The starting design was a 78-residue helical minibinder that laid its first and third helices against the target, a resolvase/invertase-type recombinase catalytic domain-containing protein from Pseudonocardiaceae. All structures and binding outcomes described here were computed, and none came from a measurement.

Target sequence: MSNLKPLAYGYLRLSPEIDDGTVRVIELKVKQHAEALGYEFATYFYEDGSGCFSAWNELLTEVQRADAHHVIVPSLDHLTSHPILRLSLLQRAQEAKVEVHELSDE

Starting binder sequence: NNNRERRRQRRLFEKYLEIALEYYDRFQRNPELAEEIVELLERLLERVEREMHGEFADMMVHILKTVIDKVRELAAQQ

This is the structural model for those sequences.
């Protein structure tokens, strides 16, 4: 008998200067956080430094396609540091019935 | 081709985002201009809907609606 766990996705914004080892640590923390909350971890979406939020848009599309409700970010700064843009991104998540979790929410 | 059009839409997104943020900053410095700022944002939204398409248009539309709603909310608290 299988136990259907809710899916969770990761979202990371990667600066051009970040080294691969640091990325791997963050990825592990995000996945472990999702598993600690009782979710099955699906995959990561990566935003580059472009400022266009294309990966966020793609993530929300995938989350809705999969009928999922959970996204893990290392912190809200990975979305954006700009308050009004952050509000917009979070409102889109809310409209899609997606809960955004930070690593620091423990 | 698709890459050229995608780059054009990306540039429009960046341009209109800068304008939207400037309008919001102007509102924050001069809250009494709320009605004027909403009108500017609504005109920008109409341009976006007319001139842009695809994912960049969708994101810009949502941002503009968020900014408009926020300006109206804060103005109502005055």
């Amino acid at each position: 008998m299988s136990n259907l766990k809710p899916l969770a996705y990761g979202y990371l914004r990667l600066s051009p200067e970040i080294d691969d080892g640091t990325v791997r640590v963050i990825e592990l923390k995000v996945k472990q956080h999702a598993e600690a909350l009782g979710y099955e971890f699906a995959t990561y979406f990566y935003e580059d430094g472009s400022g266009c939020f294309s990966a966020w848009n793609e993530l929300l599309t995938e989350v809705q396609r999969a009928d999922a409700h959970h996204v893990i970010v290392p912190s809200l700064d990975h979305l954006t540091s700009h308050p009004i843009l952050r509000l917009s991104l979070l409102q889109r998540a809310q409209e899609a019935k997606v809960e955004v979790h930070e690593l620091s929410d423990e | 081709n698709n890459n050229r059009e995608r780059r054009r839409q990306r540039r429009l997104f960046e341009k209109y985002l800068e304008i939207a943020l400037e309008y919001y900053d102007r509102f924050q410095r001069n809250p009494e201009l709320a009605e004027e700022i909403v009108e500017l944002l609504e005109r920008l939204l109409e341009r976006v809907e007319r001139e842009m398409h695809g994912e960049f248009a969708d994101m810009m539309v949502h941002i503009l609606k968020t900014v408009i709603d926020k300006v109206r909310e804060l103005a109502a608290q005055q």

At one end of the interface, binder R10, F13, E14 and F56 gathered around C52 in a target loop. Nearby, binder E55 hydrogen-bonded to target S54, and binder M59 lay against target F53 and N57. Further along, binder L17, L21 and I63 covered target L85, with L21 also reaching H82, while binder Y24 and K70 met target I84.

The binder's third helix also made polar contacts with a target helix. H62 hydrogen-bonded to target S88 and E95 and rested against Q91 and R92, and T66 touched target L87 and S88 while bonding to Q91. Each step mutated the binder and was compared with the incumbent, the best design up to that point.

## Step 1: Positions 56 and 67

The pair F56→H and V67→Y, both in helix 3, ranked far lower than the starting design. Histidine kept the contact with target C52, and tyrosine leaned on target I84, which valine had only grazed. In helix 1, however, R10 and E14 lost target C52, and L17 lost target L85. The bulkier tyrosine or the more polar histidine may have unseated that helix, but their effects could not be separated.

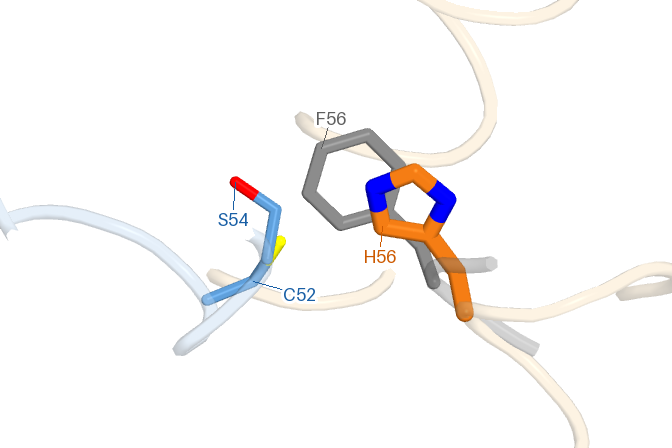
F56→H beside target C52 and S54, with the old side chain in gray, the new one in orange and target residues in blue. Each close-up shows one of several predicted models, with close polar atoms joined by dashes; the description keeps to bonds found in a majority of the models.

## Step 2: Position 13

F13→Y, in helix 1, ranked lower. The ring still met target C52, and the tyrosine now touched target G51 and hydrogen-bonded to its backbone. Binder T66 also gained target I84, but R10 and E14 came away from C52. The new bond may have been made at the expense of the neighbors' fit around the loop.

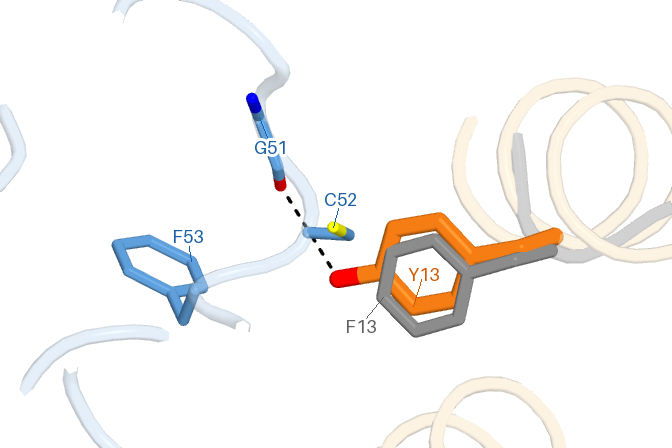
F13→Y with target G51, C52 and F53.

## Step 3: Position 70

With K70→D in helix 3, the design ranked far lower. Lysine had lain against target I84, as its long hydrocarbon stem allows, whereas the variant could not be placed on the target with confidence. Aspartate is short, opposite in charge and less suited to a helix, and any of these differences could have mattered beside this hydrophobic residue.

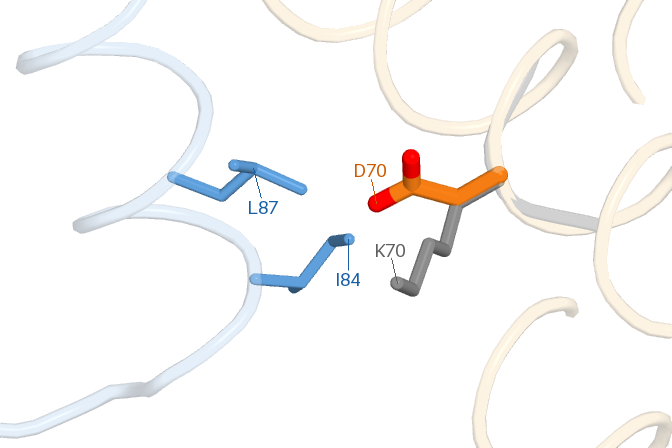
K70→D near target I84 and L87, with the variant laid onto the earlier design's pose.

## Step 4: Positions 56 and 62

Mutating F56→Q together with H62→I gave a design that ranked far lower. Glutamine traded the contact with target C52 for a hydrogen bond to target S54. Isoleucine, whose side chain cannot form hydrogen bonds, gave up the histidine's links to target S88 and E95 and touched only R92. Leaving those polar groups without their partner was a plausible cost, although the mutation at 56 may have contributed.

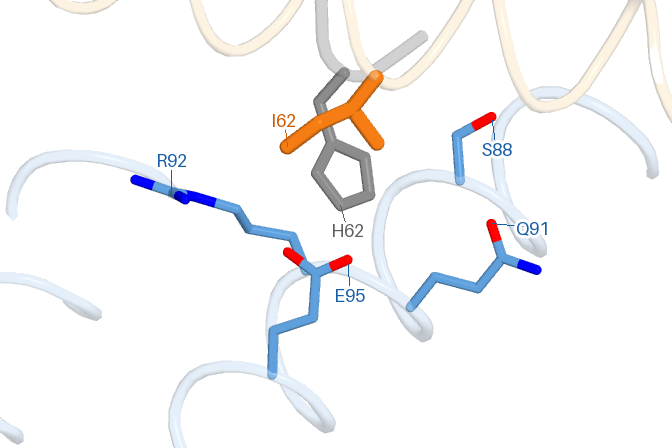
H62→I with target S88, Q91, R92 and E95.

## Step 5: Positions 14 and 63

A lower ranking followed E14→Q and I63→P. Glutamine exchanged the glutamate's contact with target C52 for a hydrogen bond to the backbone of target S50. Where isoleucine had rested on target L85, proline merely brushed F53, L85 and S88. Proline also interrupts a helix's backbone hydrogen bonding, which made it the likelier culprit, though neither mutation was tested alone.

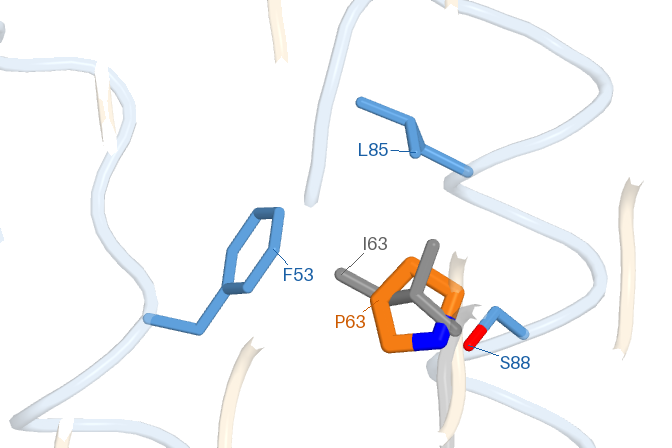
I63→P with target F53, L85 and S88.

## Step 6: Positions 13 and 24

F13→V and Y24→F, both in helix 1, together ranked lower. Each kept its partner, valine at target C52 and phenylalanine at target I84. Binder R10 gained a salt bridge to target D48, while E14 lost C52. As in step 2, replacing F13 coincided with a neighbor leaving C52, which hinted that the ring helped organize this cluster. A cost from removing the hydroxyl of Y24 remained possible.

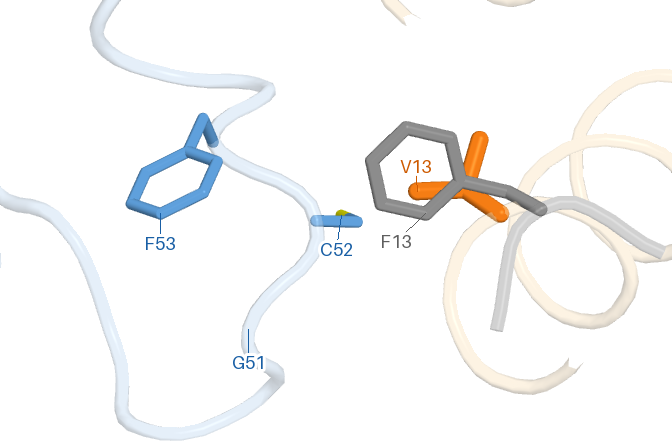
F13→V with target G51, C52 and F53.

## Step 7: Position 59

The single mutation M59→Q, in helix 3, ranked higher and became the incumbent. Methionine had simply lain against target F53 and N57. Glutamine hydrogen-bonded to target N57 and R92, and binder R6 gained a bond to target S54. An amide can both donate and accept hydrogen bonds while offering nearly the reach of methionine, so it probably suited this polar border better. Q59 was carried forward.

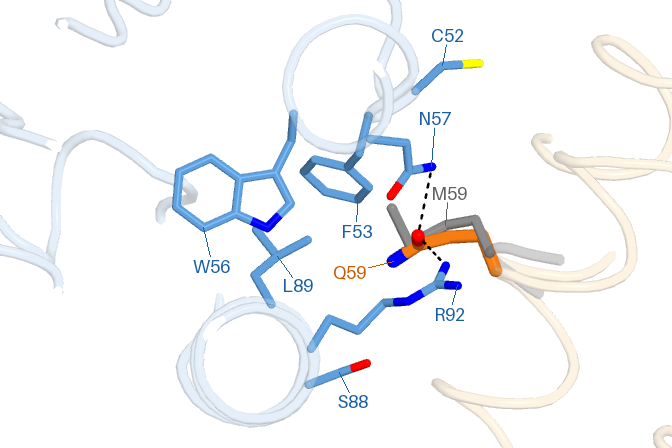
M59→Q among target C52, F53, W56, N57, S88, L89 and R92.

## Step 8: Position 17

L17→Q, in helix 1, ranked about level with the incumbent and was not kept. Glutamine preserved the contact with target L85 and added a hydrogen bond to the backbone of target G51. Binder D58 gained a backbone hydrogen bond with target R92, and Q59 switched from target N57 to the backbone of F53. Binder R6 lost target S54, and F13 lost a contact it had with target F53 in the incumbent. The gains and losses apparently balanced.

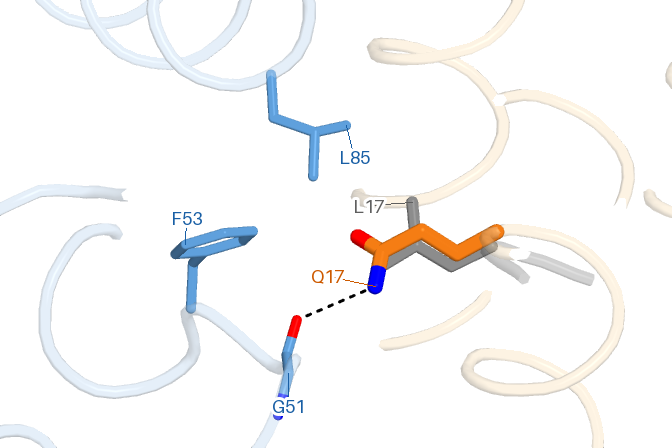
L17→Q with target G51, F53 and L85.

## Step 9: Position 56

The ranking hardly moved with F56→L, and the incumbent stayed. Leucine gave up the ring's contact with target C52 and only skimmed target S54, while binder R6 lost its bond to S54. Neither interaction therefore seemed essential. The polar replacements in steps 1 and 4 had come with other mutations, so a need for hydrophobicity at 56 was possible but unproven.

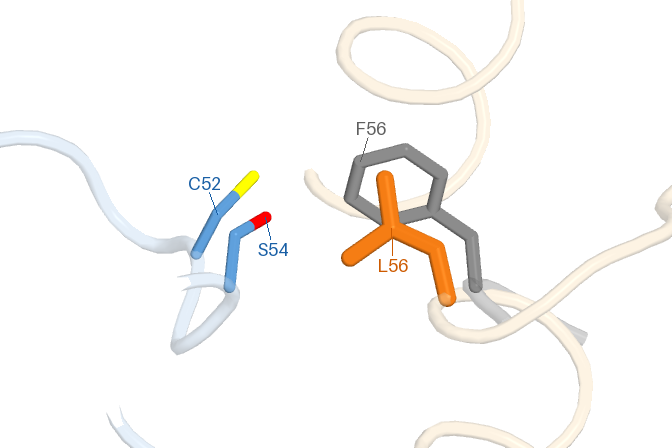
F56→L beside target C52 and S54.

## Step 10: Positions 17 and 59

Introducing two aromatic residues, L17→F and Q59→Y, produced a design that ranked far lower. In the incumbent, L17 had covered target L85 and Q59 had bonded to target N57 and R92. The variant had no reliable predicted placement, so its contacts could not be read. Crowding by the larger rings and loss of the amide's bonds were both possible causes.

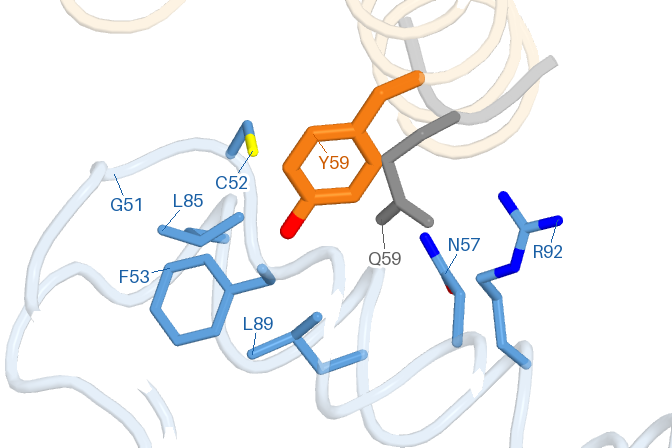
Q59→Y with target G51, C52, F53, N57, L85, L89 and R92.

## Step 11: Positions 2 and 63

N2→P combined with I63→L ranked far lower. Position 2, at the start of helix 1, made no lasting contact with the target in either form. Leucine at 63 still met target L85 and added S88, while binder F13 lost target F53. These modest shifts did not explain so large a drop. Leucine branches further from the backbone than isoleucine, and that shape may have fitted poorly, but this step alone could not exclude the proline.

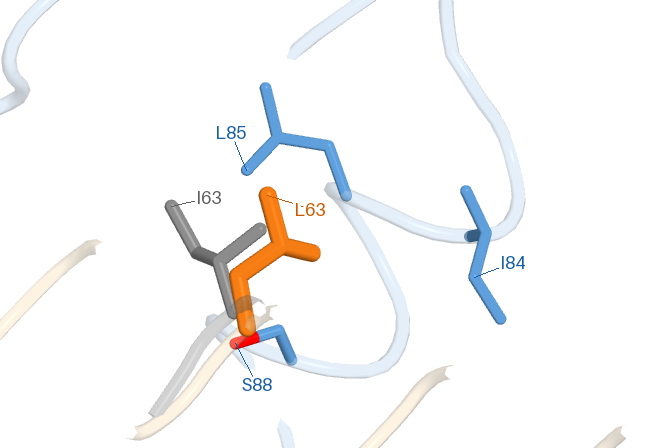
I63→L with target I84, L85 and S88.

## Step 12: Position 66

On its own, T66→N in helix 3 ranked far lower. Threonine had combined a hydrogen bond to target Q91 with close contact against L87 and S88. Asparagine bonded to both S88 and Q91 but lost the close packing, and binder Q59 lost its bond to target N57. The site appeared to need threonine's methyl group and compact shape more than additional polarity.

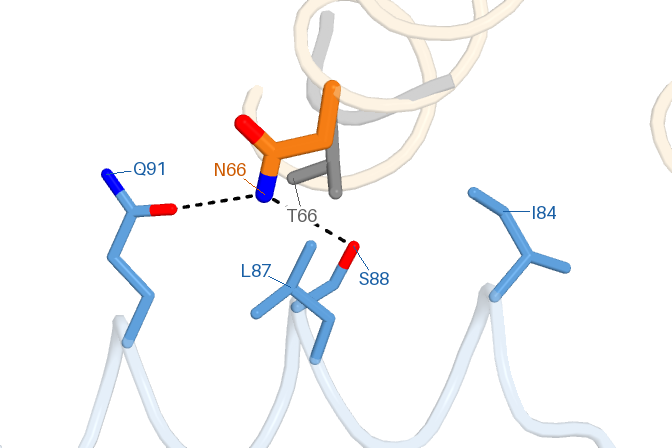
T66→N with target I84, L87, S88 and Q91.

## Step 13: Positions 59 and 63

The design carrying Q59→Y and I63→V ranked far lower. Tyrosine abandoned the bonds to target N57 and R92 and settled against F53, L85 and L89, while valine moved from target L85 to I84 and S88. The whole binder shifted: L17 gained target H82 and I84, and L21 gained I84, but R10 and F13 left target C52 and R6 left S54. Tyrosine may have intruded where I63 had sat, pulling the binder off the loop. Both designs containing Y59 fared badly, although each carried a second mutation.

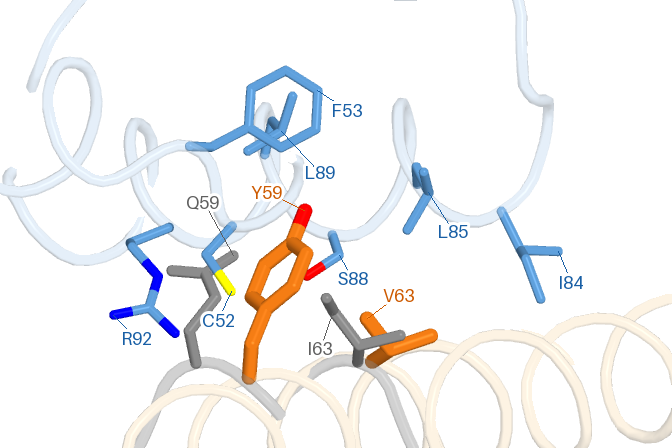
Q59→Y and I63→V with target C52, F53, I84, L85, S88, L89 and R92.

## Step 14: Positions 10 and 13

R10→A with F13→H ranked lower. Alanine no longer reached target C52, and histidine made only a glancing contact with target G51, where phenylalanine had met C52 and F53. Binder E14 also lost C52, and R6 lost target S54. Shortening one side chain and making the other polar presumably left the loop poorly covered.

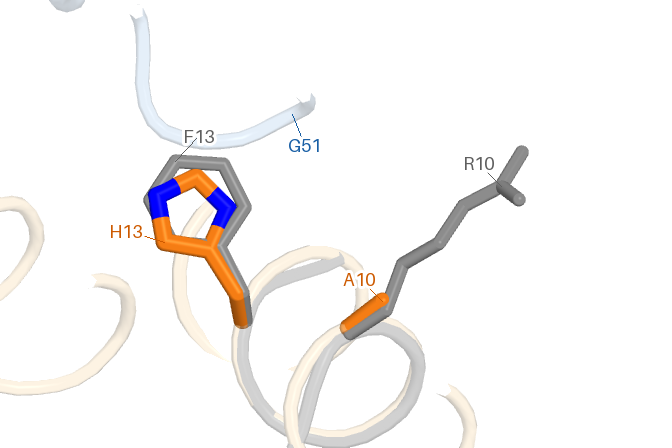
F13→H and R10→A near target G51, with the old binder laid onto the new pose.

## Step 15: Position 32

E32→A left the ranking essentially unchanged and was not adopted. This residue lay in a binder loop, and neither glutamate nor alanine engaged the target consistently, which fitted the lack of effect.

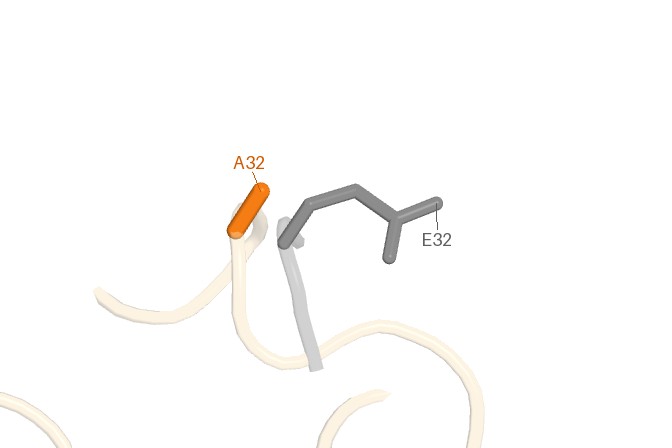
E32→A, with no target residue close enough to be drawn.

## Step 16: Positions 10 and 14

Together, R10→K and E14→L ranked higher, and both entered the new incumbent. Lysine retained the arginine's contact with target C52. Leucine also kept C52 and extended over target G51. Glycine leaves the backbone exposed and cysteine is fairly nonpolar, so leucine may have covered them more comfortably than a charged glutamate, particularly near the acidic target D48. Neither mutation was tried alone, so the credit belonged to the pair.

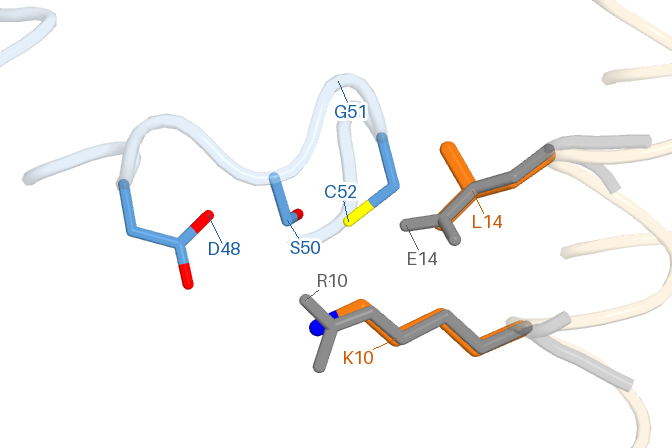
R10→K and E14→L with target D48, S50, G51 and C52.

## Step 17: Position 2

Tested alone, N2→P ranked about the same as the incumbent and was not retained. Position 2 again had no persistent contact with the target, and proline is often tolerated at the start of a helix. This pointed to I63→L as the source of the drop in step 11, although the two tests used different incumbents.

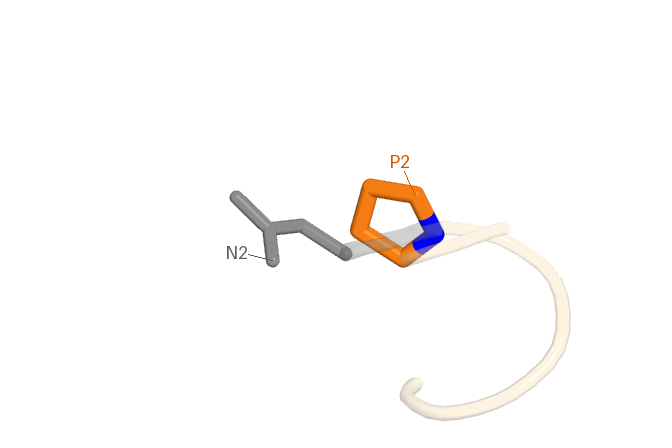
N2→P, with no target residue near enough to be shown.

## The resulting design

The best design overall came from step 16 and carried R10→K, E14→L and M59→Q. It ranked higher than the start, and its interface was predicted with confidence. In this complex, binder Q59 touched target F53 and bonded to N57, and V67 joined the binder residues around target I84.

Final binder sequence: NNNRERRRQKRLFLKYLEIALEYYDRFQRNPELAEEIVELLERLLERVEREMHGEFADQMVHILKTVIDKVRELAAQQ

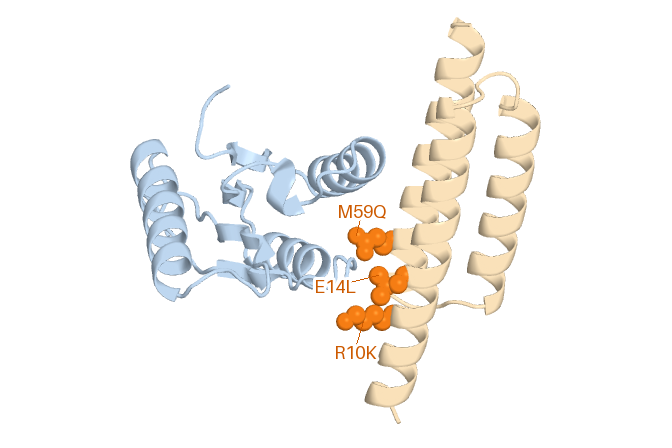
The whole final complex, with the target in pale blue, the binder in pale orange and the side chains that differ from the start as orange spheres.

## What the target wants from a binder

At the target's G51–F53 loop, the predictions favored close, largely nonpolar cover: phenylalanine at binder position 13, flanked by the pairing of lysine at 10 and leucine at 14. Every design that replaced F13 ranked lower. Over target H82, I84 and L85, they favored keeping binder L21, Y24, I63 and V67, along with the long side chain of K70, although L21 was never varied. Isoleucine at 63 appeared sensitive even to conservative replacement, whereas position 17 accepted leucine or glutamine.

Along the polar side of the site, the predictions favored glutamine at binder position 59 for target N57, histidine at 62 for target S88 and E95, and threonine at 66 to touch target L87 while bonding to Q91. Position 56 tolerated leucine, and the mutations at 2 and 32 made little difference.

The clearest substitutions to avoid were aspartate at 70, asparagine at 66 and tyrosine at 13, with less direct evidence against tyrosine at 59, isoleucine at 62 and any of the tested replacements at 63. Added hydrogen bonds did not improve predicted binding when they came with a loss of close packing against target C52 or L87.